A phenylalanine sits on one of the β-strands of the flagellar assembly factor FliW from Jonesia, its hydrophobic ring only two residues along the chain from a positively charged arginine. This protein, or possibly one domain of it, is the target, and the binder is a nanobody. All structures and outcomes described here come from prediction, and none from experiment.

Target sequence: MTIPHTLTFLAPLPGIGVMNEVTVEPLDDAGLLFAARDQSDRRLFLLDPAPYFQDYTPTLTGETLSELGTDTPDIYVIVTPGGEHSGPSANLLAPIAVNPVSHAALQVILADEWPVRAPLTAA

Starting nanobody: EVQLVESGGGQVETGGSLRLSCQASGSIDDISSIAWFRQRPGKEREFVATIFIELYLPTYGSSVKGRFTISRDNAKSTVYLQMNSLKPEDTAVYYCYAKRRNTRSWGQGTQVTVSS

In silico complex, binder last:
């Protein structure tokens, strides 16, 4: 799975706000973790969840797939860095769905119950 | 420009432990990950472990998972590799590797020798 170098968010991200167009940079050679930055240098960490969460099966609505312009989006999740007393965590409830052709992106709040702060451990 | 200096190599008996250090200097604020690779005699350089610096998120190669632990200091300038339950097949030159945006930096390597 290869993330585009640029993503265009079609709507404000729930709880985060407007980011519009972001530049994406891989943080490792294996393409597991990425930094996405907007024009204000705000930064998100994005993760390919498949190696870390093998049971993660997000279901997107037909309306979301139509808005995104594909029925085969790539799925990434936002990672929150850990603090003094906690490790990093992934938001499995609200993934980032990406159209790999158009580079359109949406943050989607899933209908199914997934953890907002799933602990990340070594893969 | 990032300079990487490995230390902590040496000789140890099978079942023993060693702790390697990789000290980064220069333009270190932009380092996204630091990794350890090793080159065993007659083999290609192979992945050992990576830590994503800002997230404190480690990843391990299958041959070392459960025996080796990668960590870093609070200043994000030094990365450690704790190697436990060492085996003769862990004998190698261990290299530190740092990734910044489009730049990759390698250390000079430190020899680890595990005797029977």
């Amino acid at each position: 799975m290869t993330i585009p170098h640029t993503l265009t968010f079609l709507a404000p991200l729930p709880g985060i706000g407007v980011m519009n167009e972001v530049t994406v940079e891989p943080l490792d050679d294996a393409g597991l973790l990425f930094a996405a930055r907007d024009q204000s240098d705000r930064r998100l960490f994005l993760l390919d969840p498949a190696p870390y969460f093998q049971d993660y099966t997000p279901t997107l609505t037909g309306e979301t797939l139509s808005e995104l312009g594909t029925d085969t989006p790539d799925i990434y999740v936002i990672v929150t860095p850990g603090g003094e007393h906690s490790g990093p965590s992934a938001n499995l409830l609200a993934p980032i769905a990406v159209n790999p052709v158009s580079h359109a992106a949406l943050q989607v709040i899933l209908a199914d119950e997934w953890p907002v702060r799933a602990p990340l451990t070594a893969a | 420009e990032v300079q990487l200096v490995e230390s902590g190599g040496g000789q140890v008996e099978t079942g023993g432990s060693l702790r390697l250090s990789c000290q980064a200097s220069g333009s270190i604020d932009d380092i996204s990950s630091i990794a350890w690779f090793r080159q065993r005699p007659g083999k290609e350089r192979e992945f050992v472990a990576t830590i994503f610096i800002e997230l404190y998120l480690p990843t391990y190669g299958s041959s070392v998972k459960g025996r080796f632990t990668i960590s870093r200091d609070n200043a994000k300038s030094t990365v450690y590799l704790q190697m436990n339950s060492l085996k003769p097949e862990d004998t190698a030159v261990y290299y530190c590797y740092a990734k910044r945006r489009n730049t990759r930096s390698w250390g000079q390597g430190t020899q680890v020798t595990v005797s029977s």

Residues are numbered sequentially along each chain, not by an antibody scheme. Each trial makes one or more replacements in the incumbent, the best design so far, and is judged against it. The first incumbent is the starting nanobody, which the model cannot place on the target with confidence.

## Trial 1: Arg101Tyr

Arg101Tyr exchanges a positive side chain in the binder's CDR3 for an aromatic one. Without a reliable pose, the arginine has no assignable contacts. With tyrosine in place, the binder is predicted to underperform the incumbent. Its position remains uncertain, so contacts cannot explain the decline.

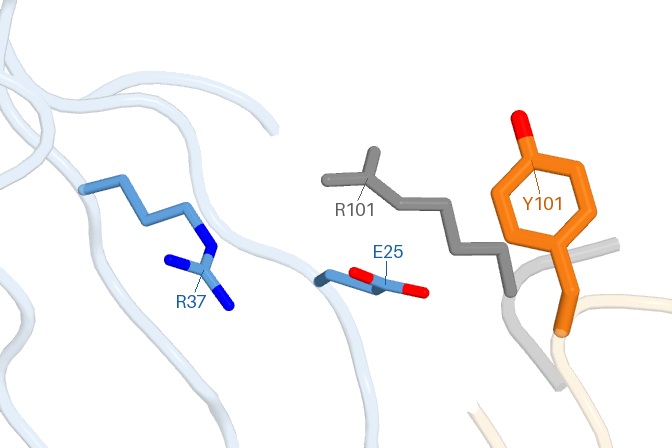
Arg101Tyr near target Glu25 and Arg37, with the old side chain in gray, the new one in orange and target residues in blue. Only one of the repeated predictions is pictured each time, with dashes for its possible hydrogen bonds; the text follows the consensus of the predictions, so the two can differ.

## Trial 2: Leu55Asp, Leu57Asp and Pro58Leu

Leu55Asp and Leu57Asp put two negative charges into the binder's CDR2, while Pro58Leu removes a backbone constraint beside them. None of the old residues has a known partner. The predicted effect on binding is unfavorable. No dependable pose emerges, and the loss cannot be assigned to any one replacement.

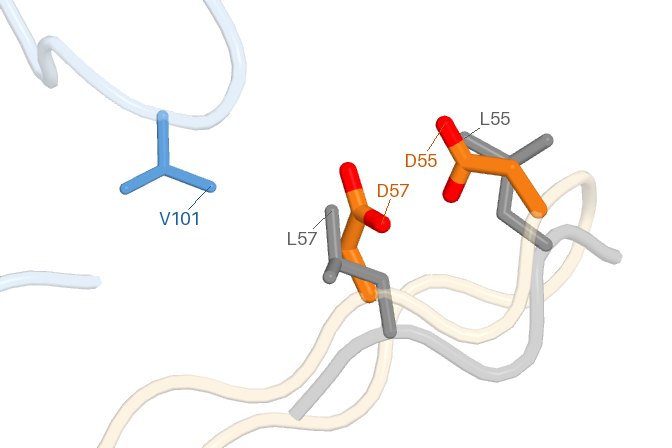
Leu55Asp and Leu57Asp near target Val101, with the old binder laid onto the new pose.

## Trial 3: Arg101Trp

Arg101Trp puts the largest aromatic side chain in place of the CDR3 arginine, whose contacts are still undefined. In the model, this seems to hurt binding. The complex stays unresolved, but two declines suggest that a large ring at this position does not help.

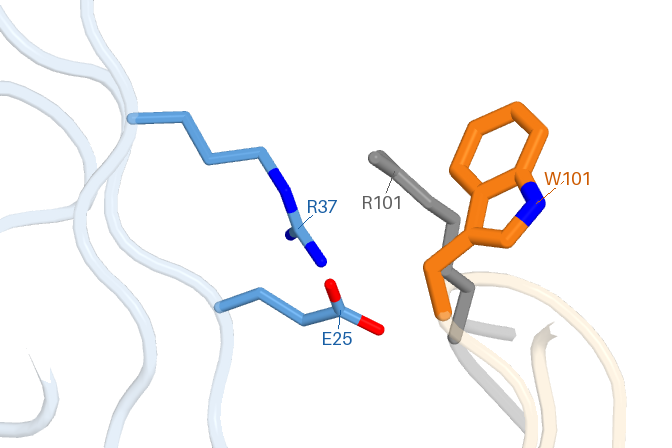
Arg101Trp with target Glu25 and Arg37.

## Trial 4: Leu55Tyr

Leu55Tyr gives the binder's CDR2 a broader side chain with a polar tip, replacing a leucine with no established contacts. Predicted affinity for the target worsens. The variant also lacks a trustworthy pose, leaving the cause open.

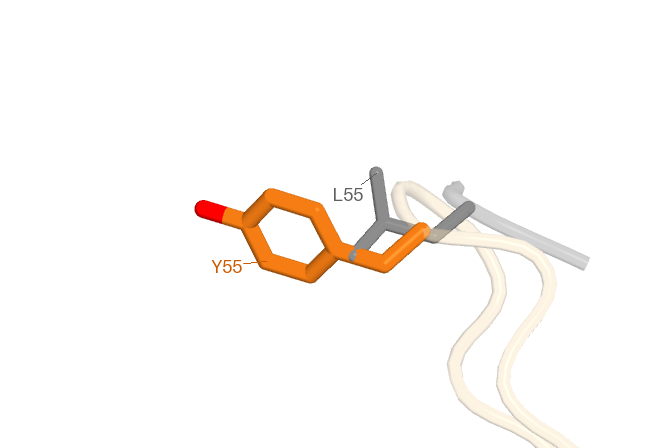
Leu55Tyr, with the old binder laid onto the new pose and no target residue close enough to draw.

## Trial 5: Leu55Asp

Leu55Asp tests one part of trial 2 alone, again on a leucine with no known partner. The variant is predicted to associate less readily than the incumbent. There is no reliable interface to inspect, although the results with aspartate and tyrosine both fit a preference for an aliphatic residue here. The starting design remains the incumbent.

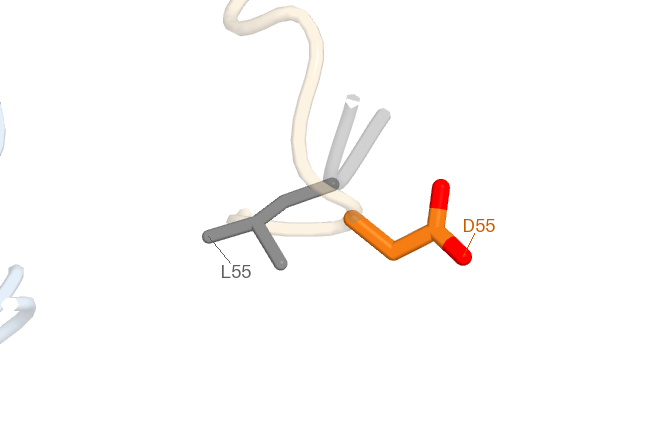
Leu55Asp, with the old binder laid onto the new pose and no target residue within drawing range.

## Trial 6: Ser32Asp

Ser32Asp introduces a negative charge into the binder's CDR1, where the serine has no assignable contacts. With aspartate in place, the binder is predicted to outperform the incumbent by a wide margin, and the replacement is carried forward.

A confident pose now appears. Binder Asp32 rests against target Leu27, while CDR2 covers a hydrophobic patch that includes target Leu33, Phe45 and Val79. One packing contact hardly explains so large a gain. The carboxylate may favor a useful loop conformation or complement positive charge on this face of the target, but both are inferences.

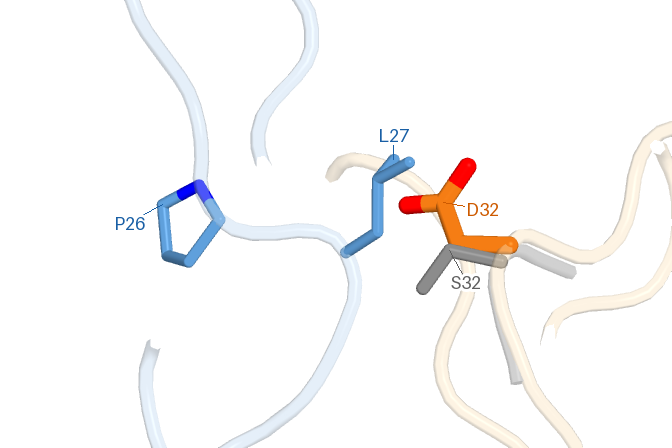
Ser32Asp beside target Pro26 and Leu27.

## Trial 7: Phe52Leu

Phe52Leu removes a ring from the binder's CDR2 that lies against target Leu27, Asp28 and Leu33. The predicted effect on binding is strongly unfavorable, and Phe52 stays. The variant can no longer be placed reliably. Leucine preserves hydrophobicity, so this pose probably depends on the size or flat shape of the ring.

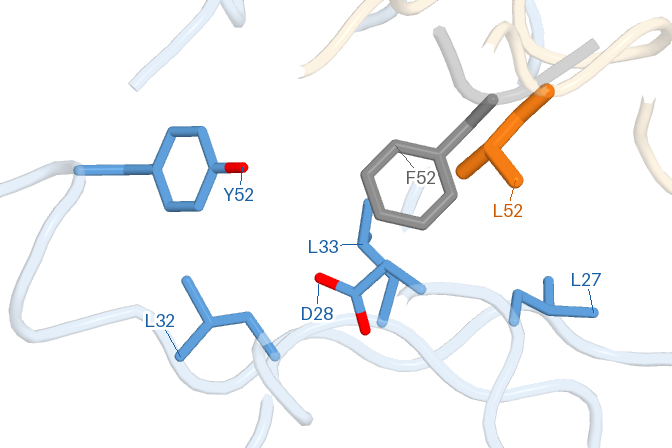
Phe52Leu among target Leu27, Asp28, Leu32, Leu33 and Tyr52.

## Trial 8: Leu55Ile

Leu55Ile moves the branch point of a binder side chain that nestles against target Leu33, Phe45 and Val79. In the model, this seems to matter little for binding, and the incumbent stands.

Isoleucine keeps all three partners and also reaches target Pro81 and Pro88, while binder Leu57 loses its hold on Pro88. Packing appears to be redistributed with no net gain. The patch accepts either aliphatic isomer, and its nonpolar character may be why aspartate and tyrosine fare worse in the earlier trials.

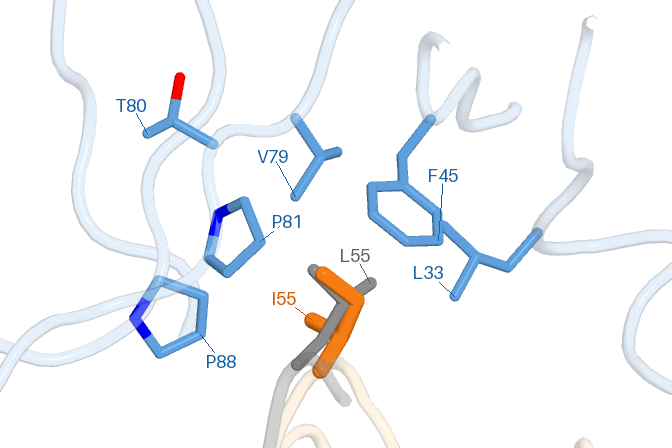
Leu55Ile against target Leu33, Phe45, Val79, Thr80, Pro81 and Pro88.

## Trial 9: Ser33Met

Ser33Met lengthens a residue in the binder's CDR1 that hydrogen-bonds to the backbone of target Leu27. Predicted affinity for the target worsens, and the serine is retained.

Methionine only grazes Leu27, the hydrogen bond disappears, and binder Tyr97 parts from target Asp29. A small polar residue probably fits close to the target's main chain in a way that a long nonpolar one cannot.

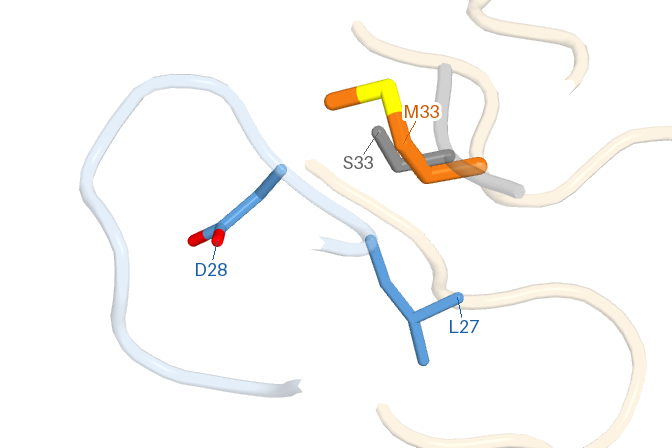
Ser33Met next to target Leu27 and Asp28.

## Trial 10: Arg101Gly

Arg101Gly removes a binder side chain with mixed interactions: it forms a salt bridge with target Glu25 but also lies against the like-charged target Arg37. The variant is predicted to associate more readily than the incumbent and takes its place.

Glycine makes no persistent contact. Binder Pro58 gains a contact with target Ala122, while binder Leu57 and Lys99 separate from target Pro88 and Leu27, respectively. Relief of repulsion may outweigh the lost salt bridge. However, tyrosine and tryptophan also remove the charge and fare worse, albeit in the starting design, so glycine's small size or flexibility probably contributes.

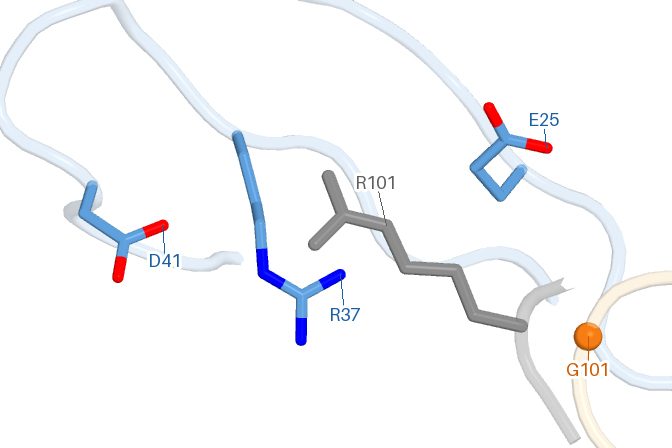
Arg101Gly with target Glu25, Arg37 and Asp41.

## Trial 11: Ile34Val, Phe52Ile and Asn102Ser

Ile34Val in CDR1 and Asn102Ser in CDR3 shorten binder residues with no lasting target contact. Phe52Ile replaces the ring that touches target Leu27, Asp28 and Leu33. With all three in place, the binder is predicted to fall far below the incumbent, and the set is discarded. The pose becomes uncertain. Trial 7 makes the missing ring a suspect, but this variant cannot separate the causes.

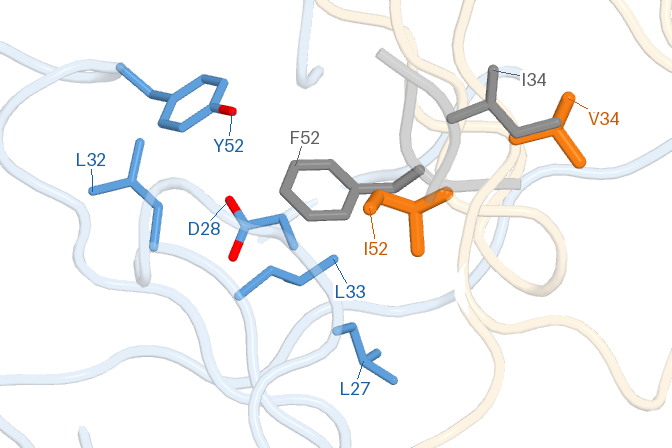
Phe52Ile and Ile34Val, with target Leu27, Asp28, Leu32, Leu33 and Tyr52.

## Trial 12: Phe52Ile

Phe52Ile now comes alone, taking away the same ring from its place against target Leu27, Asp28 and Leu33. The predicted effect on binding is strongly unfavorable, and the incumbent is unchanged. Again no reliable pose survives, so this replacement is enough to account for the result of trial 11. In this background, neither leucine nor isoleucine substitutes for the ring.

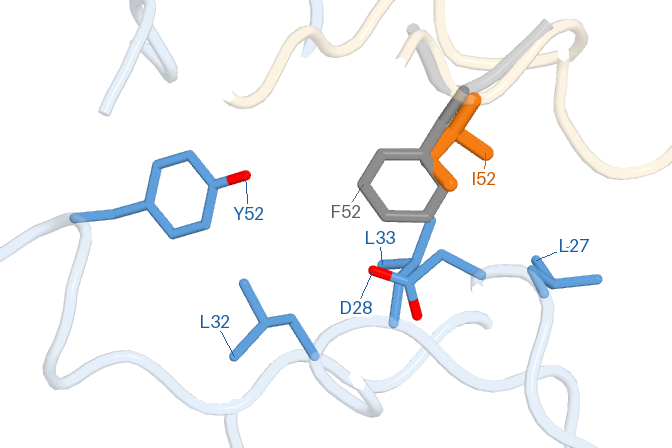
Phe52Ile alone, among target Leu27, Asp28, Leu32, Leu33 and Tyr52.

## Trial 13: Phe52Ile, Tyr56Arg and Lys99Gln

Phe52Ile is combined with Tyr56Arg in CDR2 and Lys99Gln in CDR3. In the incumbent, Phe52 touches target Leu27, Asp28 and Leu33, and Tyr56 has no regular partner. Lys99 hydrogen-bonds to the backbone of target Pro26 and leans on target Asp28. In the model, the combination seems to help binding greatly, and all three replacements are carried forward.

The pose shifts. Binder Ile52 now meets target Leu27, Leu33 and Phe45, Gln99 keeps the bond to Pro26, and Arg56 makes no sustained contact. Binder Asp32 gains salt bridges with target Arg37 and Arg43, and framework Phe47 settles against target Asp29. In exchange, binder Ser33 loses its hydrogen bond, Leu55 leaves target Leu33, and Leu57 leaves target Tyr52.

Because Phe52Ile alone is so damaging in the predictions, one or both of its companions must change the context. Together the replacements plausibly allow a seating in which isoleucine fits and Asp32 reaches both arginines, but none can be credited individually.

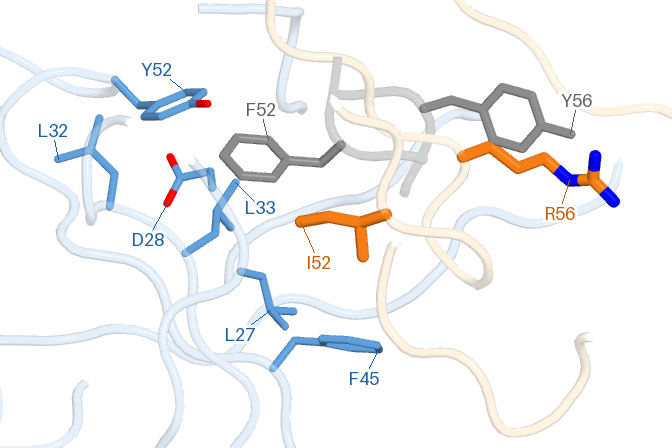
Phe52Ile and Tyr56Arg, with target Leu27, Asp28, Leu32, Leu33, Phe45 and Tyr52.

## Trial 14: Gly101Phe, Asn102Asp and Arg104Lys

Gly101Phe, Asn102Asp and Arg104Lys all alter the binder's CDR3. Gly101 brushes target Glu25 and Arg37, Asn102 brushes Glu25, and Arg104 forms a salt bridge with Glu25. Predicted affinity for the target worsens, and none is kept.

Phe101 lies against Arg37 and Asp102 still only skims Glu25, but Lys104 fails to hold the salt bridge. Binder Glu54 also loses its salt bridge with target Arg43, and binder Arg100 moves away from Arg37. The lost ion pairs are a likely cause. A ring at position 101 again accompanies a decline, although its share is not isolated.

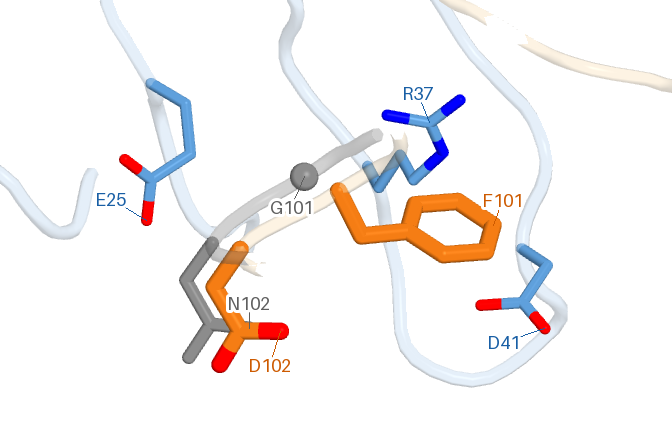
Gly101Phe and Asn102Asp near target Glu25, Arg37 and Asp41.

## Trial 15: Ser33Val

Ser33Val puts a branched, nonpolar side chain in place of a binder serine that now makes only glancing contact with target Leu27. The variant is predicted to associate far less readily than the incumbent and is set aside.

Valine does press against Leu27, and the serine's hydrogen bond is already absent in the incumbent, so the contacts do not explain the loss. Taken with methionine, the result suggests that this position tolerates little nonpolar bulk, perhaps because it disturbs neighboring Asp32.

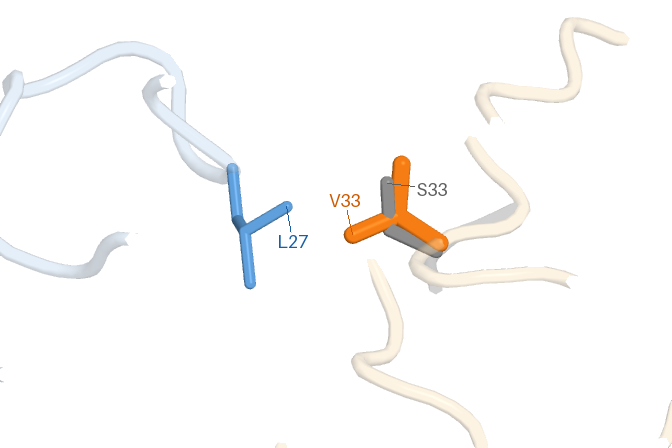
Ser33Val beside target Leu27.

## Trial 16: Pro58Leu

Pro58Leu replaces a proline in the binder's CDR2 that has no stable target contact in the current pose. With leucine in place, the binder is predicted to underperform the incumbent by a wide margin, so the proline stays.

Leucine finds no steady partner either, but its neighbors rearrange: binder Leu57 gives up target Leu33, and binder Leu55 takes it up. Proline probably acts indirectly, restraining the backbone that presents these two leucines.

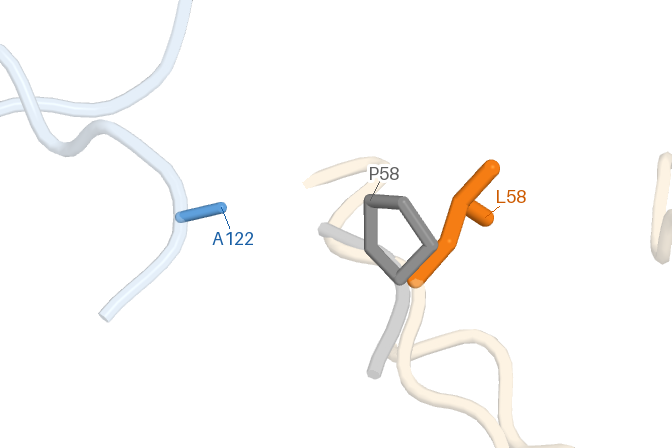
Pro58Leu near target Ala122.

## The resulting design and its site

The best design overall comes from trial 13 and carries Ser32Asp, Phe52Ile, Tyr56Arg, Lys99Gln and Arg101Gly. It has a confidently modelled interface and is predicted to bind far better than the starting nanobody.

Final nanobody: EVQLVESGGGQVETGGSLRLSCQASGSIDDIDSIAWFRQRPGKEREFVATIIIELRLPTYGSSVKGRFTISRDNAKSTVYLQMNSLKPEDTAVYYCYAQRGNTRSWGQGTQVTVSS

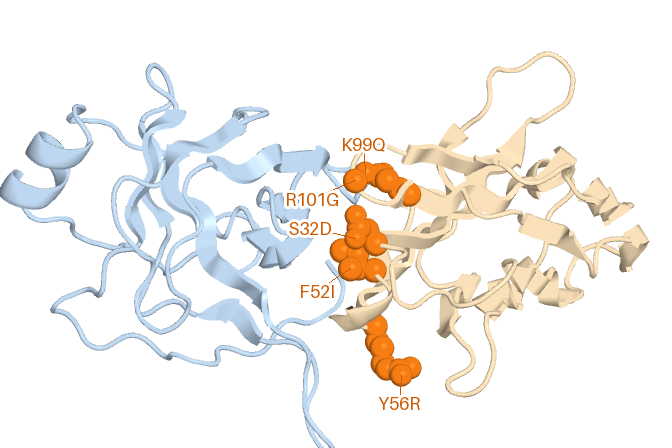
The whole final complex, with the target in pale blue, the binder in pale orange and side chains that differ from the start as orange spheres.

The predictions favor a binder that covers the hydrophobic patch around target Phe45 with aliphatic side chains. Binder Ile52 meets target Leu27, Leu33 and Phe45, binder Leu55 spans Phe45, Val79, Thr80, Pro81 and Pro88, and binder Leu57 touches Leu33 and Pro88. Isoleucine at 52 is favored only in the company of Arg56 and Gln99; with the original residues there, phenylalanine is preferred.

Around this core, the predictions favor complementary charges. Binder Asp32 pairs with target Arg37 and Arg43, Glu54 with Arg43, Arg100 with Asp41 despite its closeness to Arg37, and Arg104 with Glu25. Binder Gln99 and Lys65 hydrogen-bond to the target backbone at Pro26 and Ala123, respectively, and binder Phe47 rests on target Asp29. Several of these roles are read from the final pose and never tested singly.

The predictions also favor a small serine at binder position 33, glycine at 101 and proline at 58. They weigh against added nonpolar bulk at 33, arginine or a large ring at 101, aspartate or tyrosine at 55, and the loss of the proline behind the leucines of CDR2.